Q: Which residue stands out at this site on the target, a bacterial DUF1330 domain-containing protein?

A: Its only histidine, on a strand near the chain's end. The site also spans hydrophobic strand residues and acid-rich helices.

Q: The target sequence is: MPKVLFSMTYVIDPEHLDEYREVVRRLKGIYAEEGIEYHVFEGKNHEFTELTIYPSKEEFDSSEDRLLERNDYSDYIERINRMARDVRYQTLHEIEL

The starting antibody Fv is: VH: QVQLVQSGAEVKKPGSSVKVSCKASGGNKLFPIFSWVRQAPGQGLEWMGWIFRHYGETNYAQKFQGRVIITADESSNTAYMELNSLKSEDTAVYYCAKGLVSLFFWLIGLATLRIDIWGQGTMVTVSS VL: DIVLTQTPLSLPVSLGDQASISCRSSQSVDDLDLFSDLHWYLQKPGQSPKLLIYKISLRASGVPDRFSGSGSGTDFTLKISRVEAEDLGVYFCSQADTGLRVTFGAGTKLELK

Folding the sequences together gives this model.
């Protein structure tokens, strides 16, 4: 089954950077508990990209259900929503080689 | 375990209104949407609208716009559907149902909406 | 609004048969889009509908593995590998648009010959 990559890219204004870094650190812990590969990259001007990688589309769908049952996960996603602007996303599927 | 219990059957005259209640108990779901769906005798399912309980935001099917009012009371964990100006063709079983919306809806405008828990249904009969 | 067309509207079977129900959507569900919004419900006689399959292919809790969902684009299929008596009833597909406005198919009645 091809892997699925989900990414979100957004800008965090300087006044939110400390809180943002704490939030993504907590999300890393949650994703690790759920067996989900998670990375966060910083570009110029405080533009960040978060990546999650799933073994299949079916794992992405079922992982979303499990994550949504977690009160801590929902709180951290909501905090990113308040801090982030210019949000865009990308879904990618692993090519078979 | 989520359960939805609806108010009892009603017999109404044309031109009147009905208000059906739906009380939720149990469950830890974070983003409950209460949907109302009706089914006329021998017919299929017809979506009427939903309310996003936490924010009070509503969305109604075009057919019912102006006649239906969906509300919720957070303190009693109860949703309500009021249908005004009743006609004989409004005779149906009215279901409340509870479902989930993806958290990514608020961030990126992408969502799934599925209805996973249904109430027992409320028969509303409109006759002279 | 989305239009969902189910075929057949009535499906007579014998117990133990394989059954296949089709749902065609007027709005494409792209497989590259991770947010699939095509679901299946079963309404047994005298009961409320219950969620059976969600996001095209995922079984709801307690749904046996003889039920499977598949499809892409505009064409979706629910299959039952071996029909049992408790599977009889009306099957509905559903889909929501980008404004989360819900559409149901007309239903397929699975019934004994």
């Amino acid at each position: 089954m091809p892997k699925v990559l989900f990414s979100m890219t957004y800008v965090i204004d300087p006044e939110h950077l400390d809180e943002y870094r704490e939030v993504v650190r907590r999300l890393k812990g949650i994703y690790a508990e759920e067996g989900i590969e998670y990375h966060v990259f910083e570009g110029k001007n405080h533009e960040f990209t978060e990546l999650t990688i799933y073994p299949s589309k079916e794992e992405f769908d079922s992982s979303e259900d499990r994550l949504l049952e977690r009160n801590d996960y929902s709180d951290y996603i909501e905090r990113i929503n308040r801090m982030a602007r210019d949000v865009r996303y990308q879904t990618l599927h692993e090519i078979e080689l | 375990q989520v359960q939805l219990v609806q108010s009892g059957a009603e017999v109404k005259k044309p031109g009147s209104s009905v208000k059906v209640s739906c009380k939720a108990s149990g469950g830890n779901k974070l983003f409950p949407i209460f949907s109302w769906v009706r089914q006329a005798p021998g017919q299929g399912l017809e979506w009427m609208g939903w309310i996003f309980r936490h924010y009070g935001e509503t969305n109604y099917a075009q057919k019912f716009q102006g006649r239906v009012i969906i509300t919720a009371d957070e303190s009693s964990n109860t949703a309500y559907m009021e249908l005004n100006s009743l006609k004989s063709e409004d005779t149906a079983v009215y279901y409340c149902a509870k479902g989930l919306v993806s958290l990514f809806f608020w961030l990126i405008g992408l969502a799934t909406l599925r209805i996973d828990i249904w109430g027992q249904g409320t028969m509303v009969t409109v006759s002279s | 609004d989305i239009v969902l067309t189910q075929t057949p509207l009535s499906l007579p079977v014998s117990l133990g048969d394989q059954a296949s129900i089709s749902c065609r959507s007027s709005q494409s569900v792209d497989d590259l889009d991770l947010f699939s919004d095509l679901h299946w419900y079963l309404q047994k006689p005298g009961q409320s509908p219950k969620l059976l399959i969600y996001k095209i292919s995922l079984r709801a809790s307690g749904v046996p593995d003889r039920f499977s969902g598949s499809g892409s684009g505009t064409d979706f299929t629910l299959k039952i590998s071996r029909v049992e008596a408790e599977d009889l009833g009306v099957y509905f597909c559903s889909q929501a648009d980008t404004g989360l406005r819900v559409t149901f198919g007309a239903g397929t009645k699975l019934e004994l010959k």

How should I read the steps?

A: Each is compared with the reference, the best design so far. All structures and binding changes are computed, with no measurement to confirm them. Binder residues are marked HC (heavy chain) or LC (light chain), numbered sequentially along each; unmarked residues are the target's.

Q: The start has no reliable pose, so its contacts are unknown. Should LC L32E with LC D33E, in CDR-L1, count as gaining binding?

A: No, predicted binding is neutral. The pose remains unresolved, and the start stays the reference.

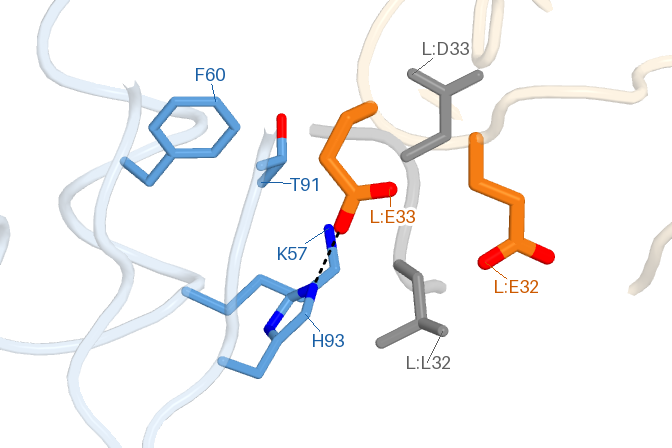
LC L32E and LC D33E near K57, F60, T91 and H93, with old side chains gray, new ones orange and target residues blue. Dashes in these pictures mark polar contacts in a single prediction; only those that persist from model to model count as bonds in the text.

Q: What does LC L32Y, at that same unplaced leucine, do to binding?

A: It is predicted to enhance it. A pose emerges, with the tyrosine against H93 and a backbone hydrogen bond between them. A flat ring probably suits the histidine. This becomes the reference.

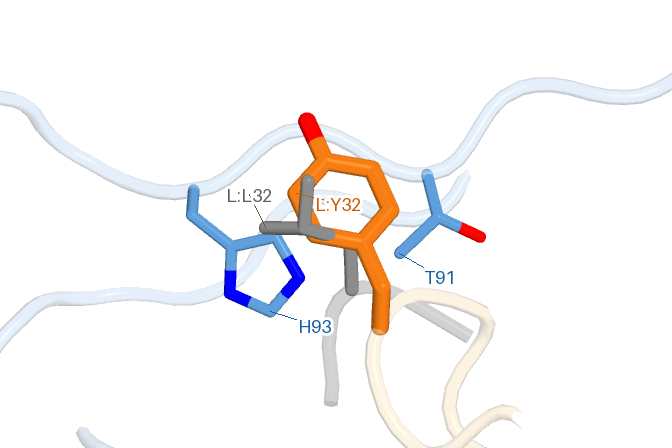
LC L32Y with T91 and H93.

Q: LC Y32I replaces the ring lying against H93. What is the expected outcome?

A: Likely impaired relative to the reference. The pose becomes uncertain, suggesting that isoleucine, like leucine, cannot stand in for an aromatic face.

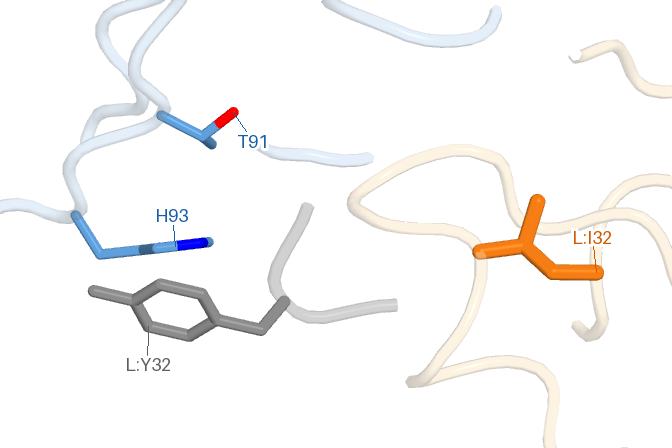
LC Y32I, laid onto the earlier pose, with T91 and H93.

Q: HC K98, in CDR-H3, forms a salt bridge with E69. Is HC K98L a gain?

A: No, modelled binding is neutral. The leucine finds no lasting contact and the pose shifts: LC L34 moves from V4 and T91 to F6, LC L58 meets S62, and LC Y32 loses its hydrogen bond. The bridge seems dispensable, but the reference stands.

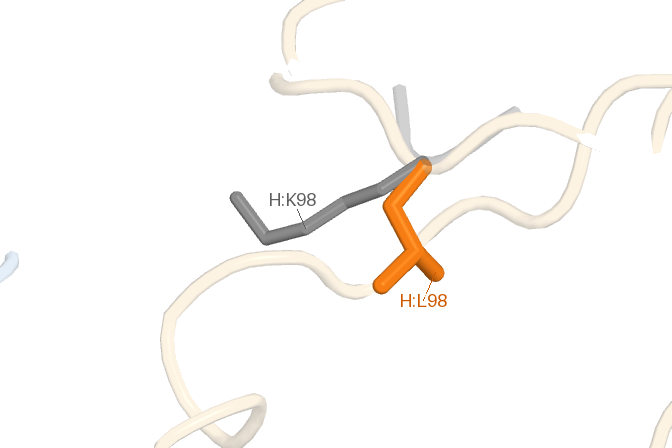
HC K98L, with the old binder laid onto the new pose.

Q: In the same loop, HC F105 touches F6, F60 and E64, and HC L110 touches Y89. What follows from HC F105V with HC L110I?

A: Predicted binding is unaltered, so neither is kept. The isoleucine retains Y89, while the valine loses steady contact. In a shifted pose, HC L103 reaches L68 and HC L107 reaches M8 and I80, perhaps compensating.

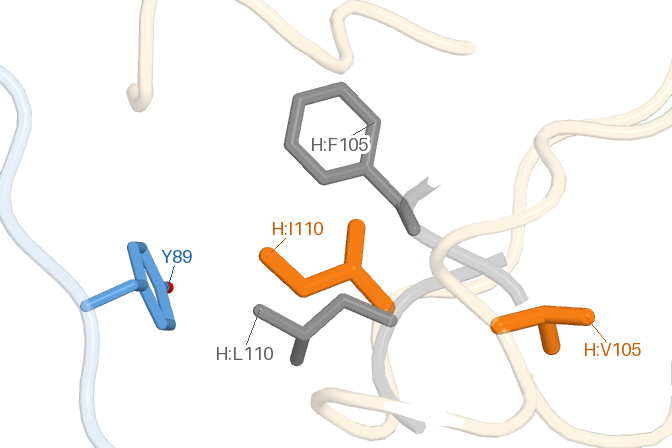
HC F105V and HC L110I with Y89, the old binder laid onto the new pose.

Q: HC L107 rests against N81. How should HC L107D compare?

A: Likely comparable to the reference, which stays. The aspartate has no stable partner, and LC Y32 loses its hydrogen bond, but HC L103 and HC F105 take up N81, which may offset this.

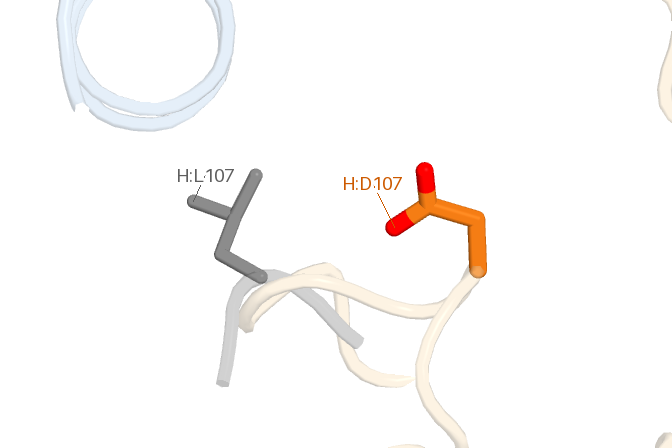
HC L107D, with the old binder laid onto the new pose.

Q: LC Y32 lies against H93, and LC D33 grazes Y89 and T91. Does LC Y32V with LC D33F gain binding?

A: No, it is predicted to lose binding, and no dependable pose remains. Removing the tyrosine ring could explain this, as with isoleucine, though the substitutions cannot be separated.

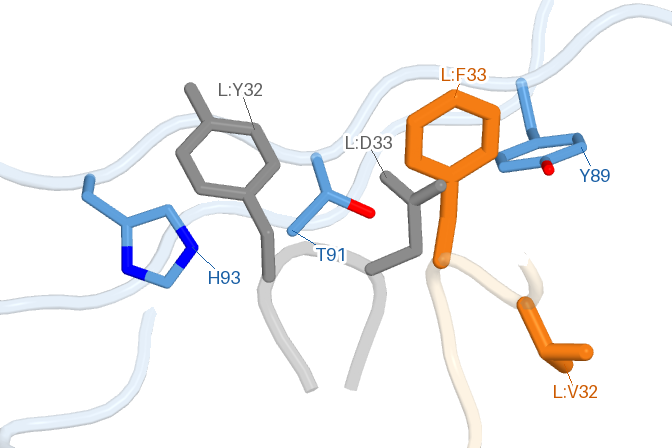
LC Y32V and LC D33F, laid onto the earlier pose, with Y89, T91 and H93.

Q: LC K55, in CDR-L2, forms salt bridges with D61, E64 and D65 and hydrogen-bonds to the D61 backbone. What is the consequence of LC K55N?

A: Reduced binding is predicted, and the pose is no longer clear. Short, neutral asparagine presumably lacks the reach and charge for this acidic cluster.

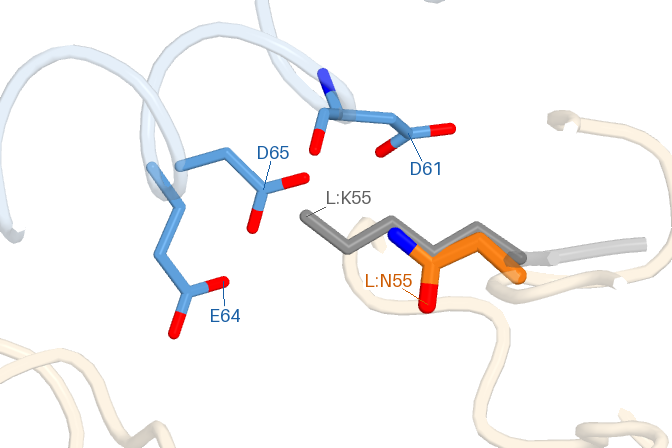
LC K55N with D61, E64 and D65.

Q: HC I108, in CDR-H3, contacts V87 and Y89. What is expected of HC I108V?

A: Binding is likely comparable, leaving the reference unchanged. Valine keeps Y89 and trades V87 for M8, so either branched hydrophobe seems to fit.

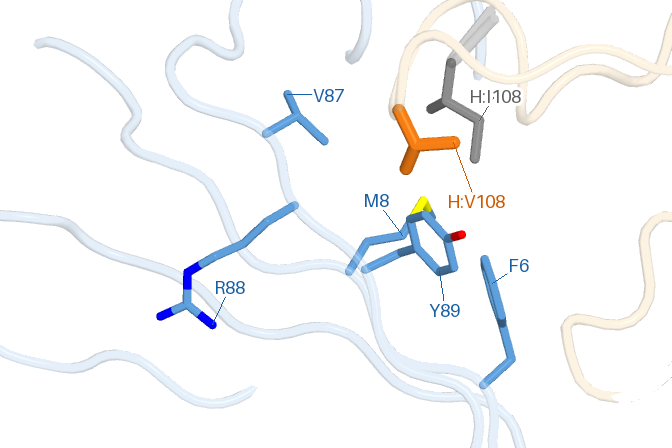
HC I108V with F6, M8, V87, R88 and Y89.

Q: HC L103, also in CDR-H3, touches S74. Is HC L103P a gain-of-binding variant?

A: Yes, it is predicted to gain binding and becomes the reference. Proline nestles against L68, S74 and I77, while HC L107 gains M8 and HC I108 gains F6. Its ring restricts the backbone, perhaps holding the loop in a shape that fits.

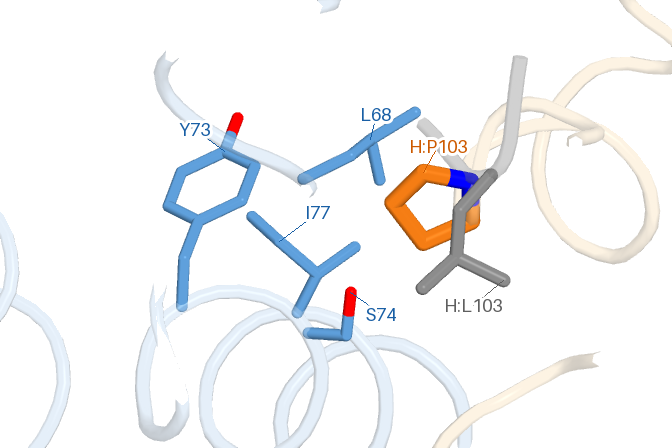
HC L103P with L68, Y73, S74 and I77.

Q: Next door, HC F104 contacts M8 and I77. What does HC F104Y do?

A: It leaves computed binding unaltered and is not kept. The ring retains M8 and exchanges I77 for F6; the added hydroxyl brings no evident benefit.

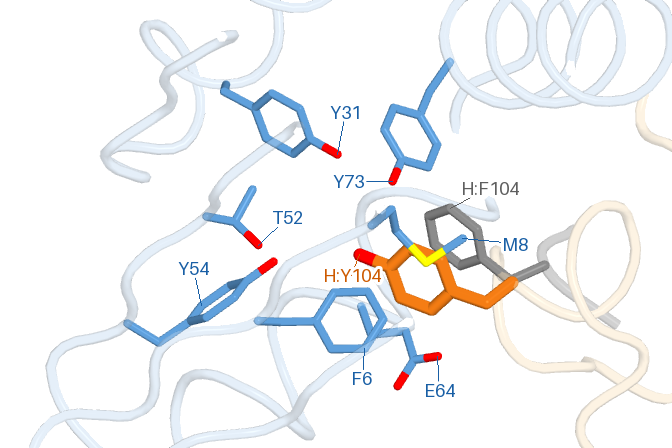
HC F104Y with the target's F6, M8, Y31, T52, Y54, E64 and Y73.

Q: HC P32, in CDR-H1, has no consistent target contact. What is the outlook for HC P32Y?

A: Likely improved relative to the reference, which it replaces. Tyrosine leans on E69 and hydrogen-bonds to it, plausibly because it reaches where proline cannot. HC F31 also gains L68 and LC D31 bonds to K57, though some hydrophobic contacts elsewhere lapse.

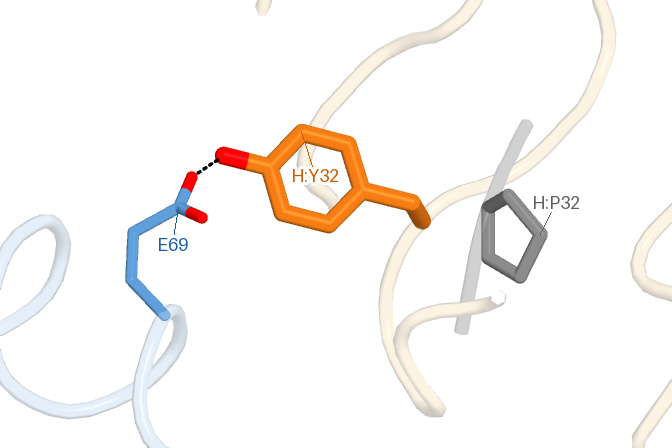
HC P32Y with E69.

Q: HC H54, in CDR-H2, touches and hydrogen-bonds to E78; LC Y32 lies against T91 and H93. Does HC H54Y with LC Y32W gain binding?

A: Yes, a gain is predicted, and both carry forward. The new tyrosine preserves the E78 interactions. Tryptophan keeps its predecessor's contacts and adds a hydrogen bond to the T91 backbone, while HC F104 gains Y10 and V87. Larger rings may fit better, but neither substitution can be credited alone.

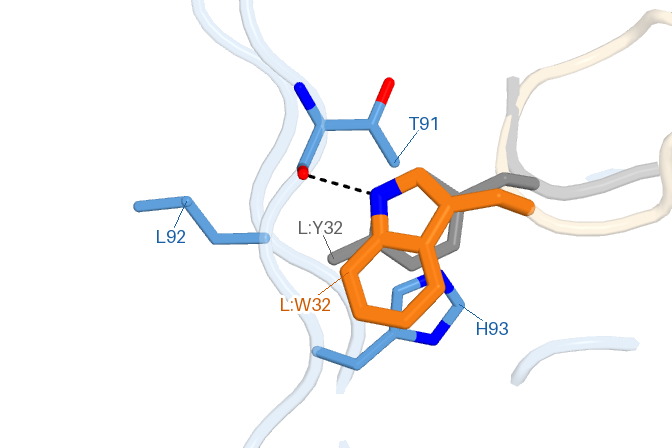
LC Y32W with T91, L92 and H93.

Q: HC T112, in CDR-H3, makes no lasting contact. What is the effect of HC T112S?

A: Predicted binding is unaltered, and the reference stays. Serine is equally unengaged, so the lost methyl group probably matters little.

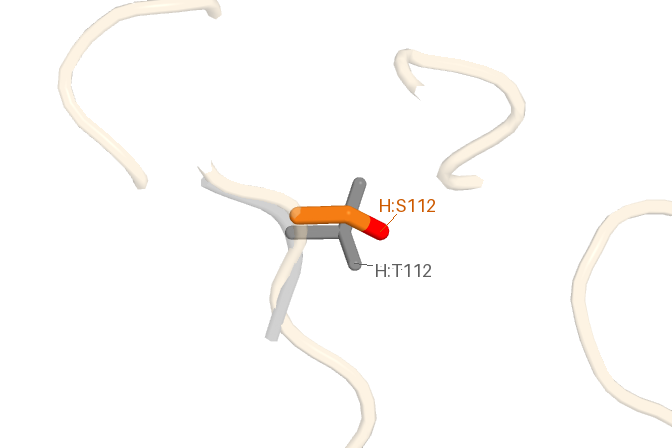
Close-up of HC T112S.

Q: HC F31, in CDR-H1, sits against L68, S74 and E78. How is HC F31N expected to fare?

A: It is likely impaired relative to the reference. Asparagine only brushes L68 and S74, and despite some new contacts nearby, HC Y55 loses its hydrogen bond to N81. A small polar group probably cannot cover this helical surface as the ring does.

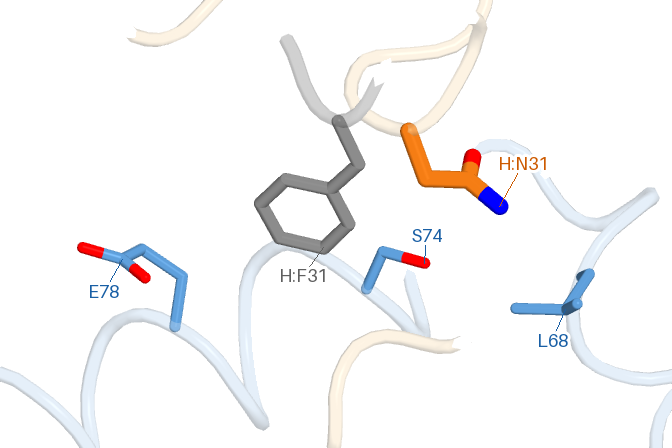
HC F31N with L68, S74 and E78.

Q: Which design is best overall?

A: The one carrying HC P32Y, HC H54Y, HC L103P and LC L32W. Its predicted binding is far better than the start's, with moderate confidence in the interface.

Its sequence is: VH: QVQLVQSGAEVKKPGSSVKVSCKASGGNKLFYIFSWVRQAPGQGLEWMGWIFRYYGETNYAQKFQGRVIITADESSNTAYMELNSLKSEDTAVYYCAKGLVSPFFWLIGLATLRIDIWGQGTMVTVSS VL: DIVLTQTPLSLPVSLGDQASISCRSSQSVDDWDLFSDLHWYLQKPGQSPKLLIYKISLRASGVPDRFSGSGSGTDFTLKISRVEAEDLGVYFCSQADTGLRVTFGAGTKLELK

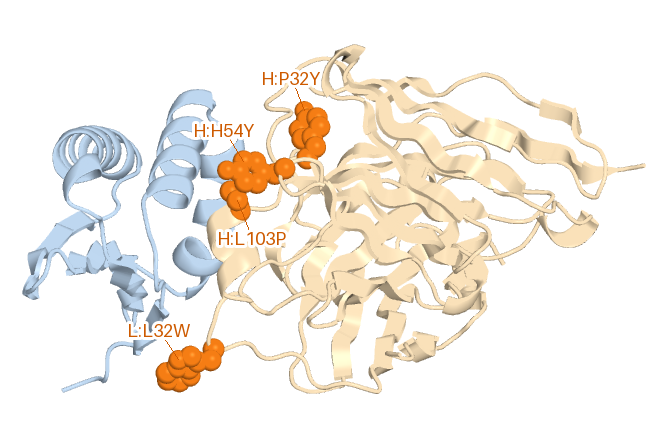
The final complex, with the target pale blue, the binder pale orange and side chains that differ from the start as orange spheres.

Q: What does this target want from a binder?

A: The predictions favor an aromatic at LC 32 against T91 and H93, a long positive side chain at LC 55 facing D61 and D65, and a ring at HC 31 over L68, S74 and E78. In CDR-H3, HC F104, HC F105, HC I108 and HC L110 cover the hydrophobic strand residues, with some tolerance for substitution.

Proline at HC 103 and tyrosine at HC 32 are also favored, although neither keeps a steady contact in the final model, so their benefit may be partly indirect. Tyrosine at HC 54, facing E78, is supported only alongside the tryptophan.

The predictions argue against aliphatic residues at LC 32, and against trading LC K55 or HC F31 for a small, neutral polar residue such as asparagine.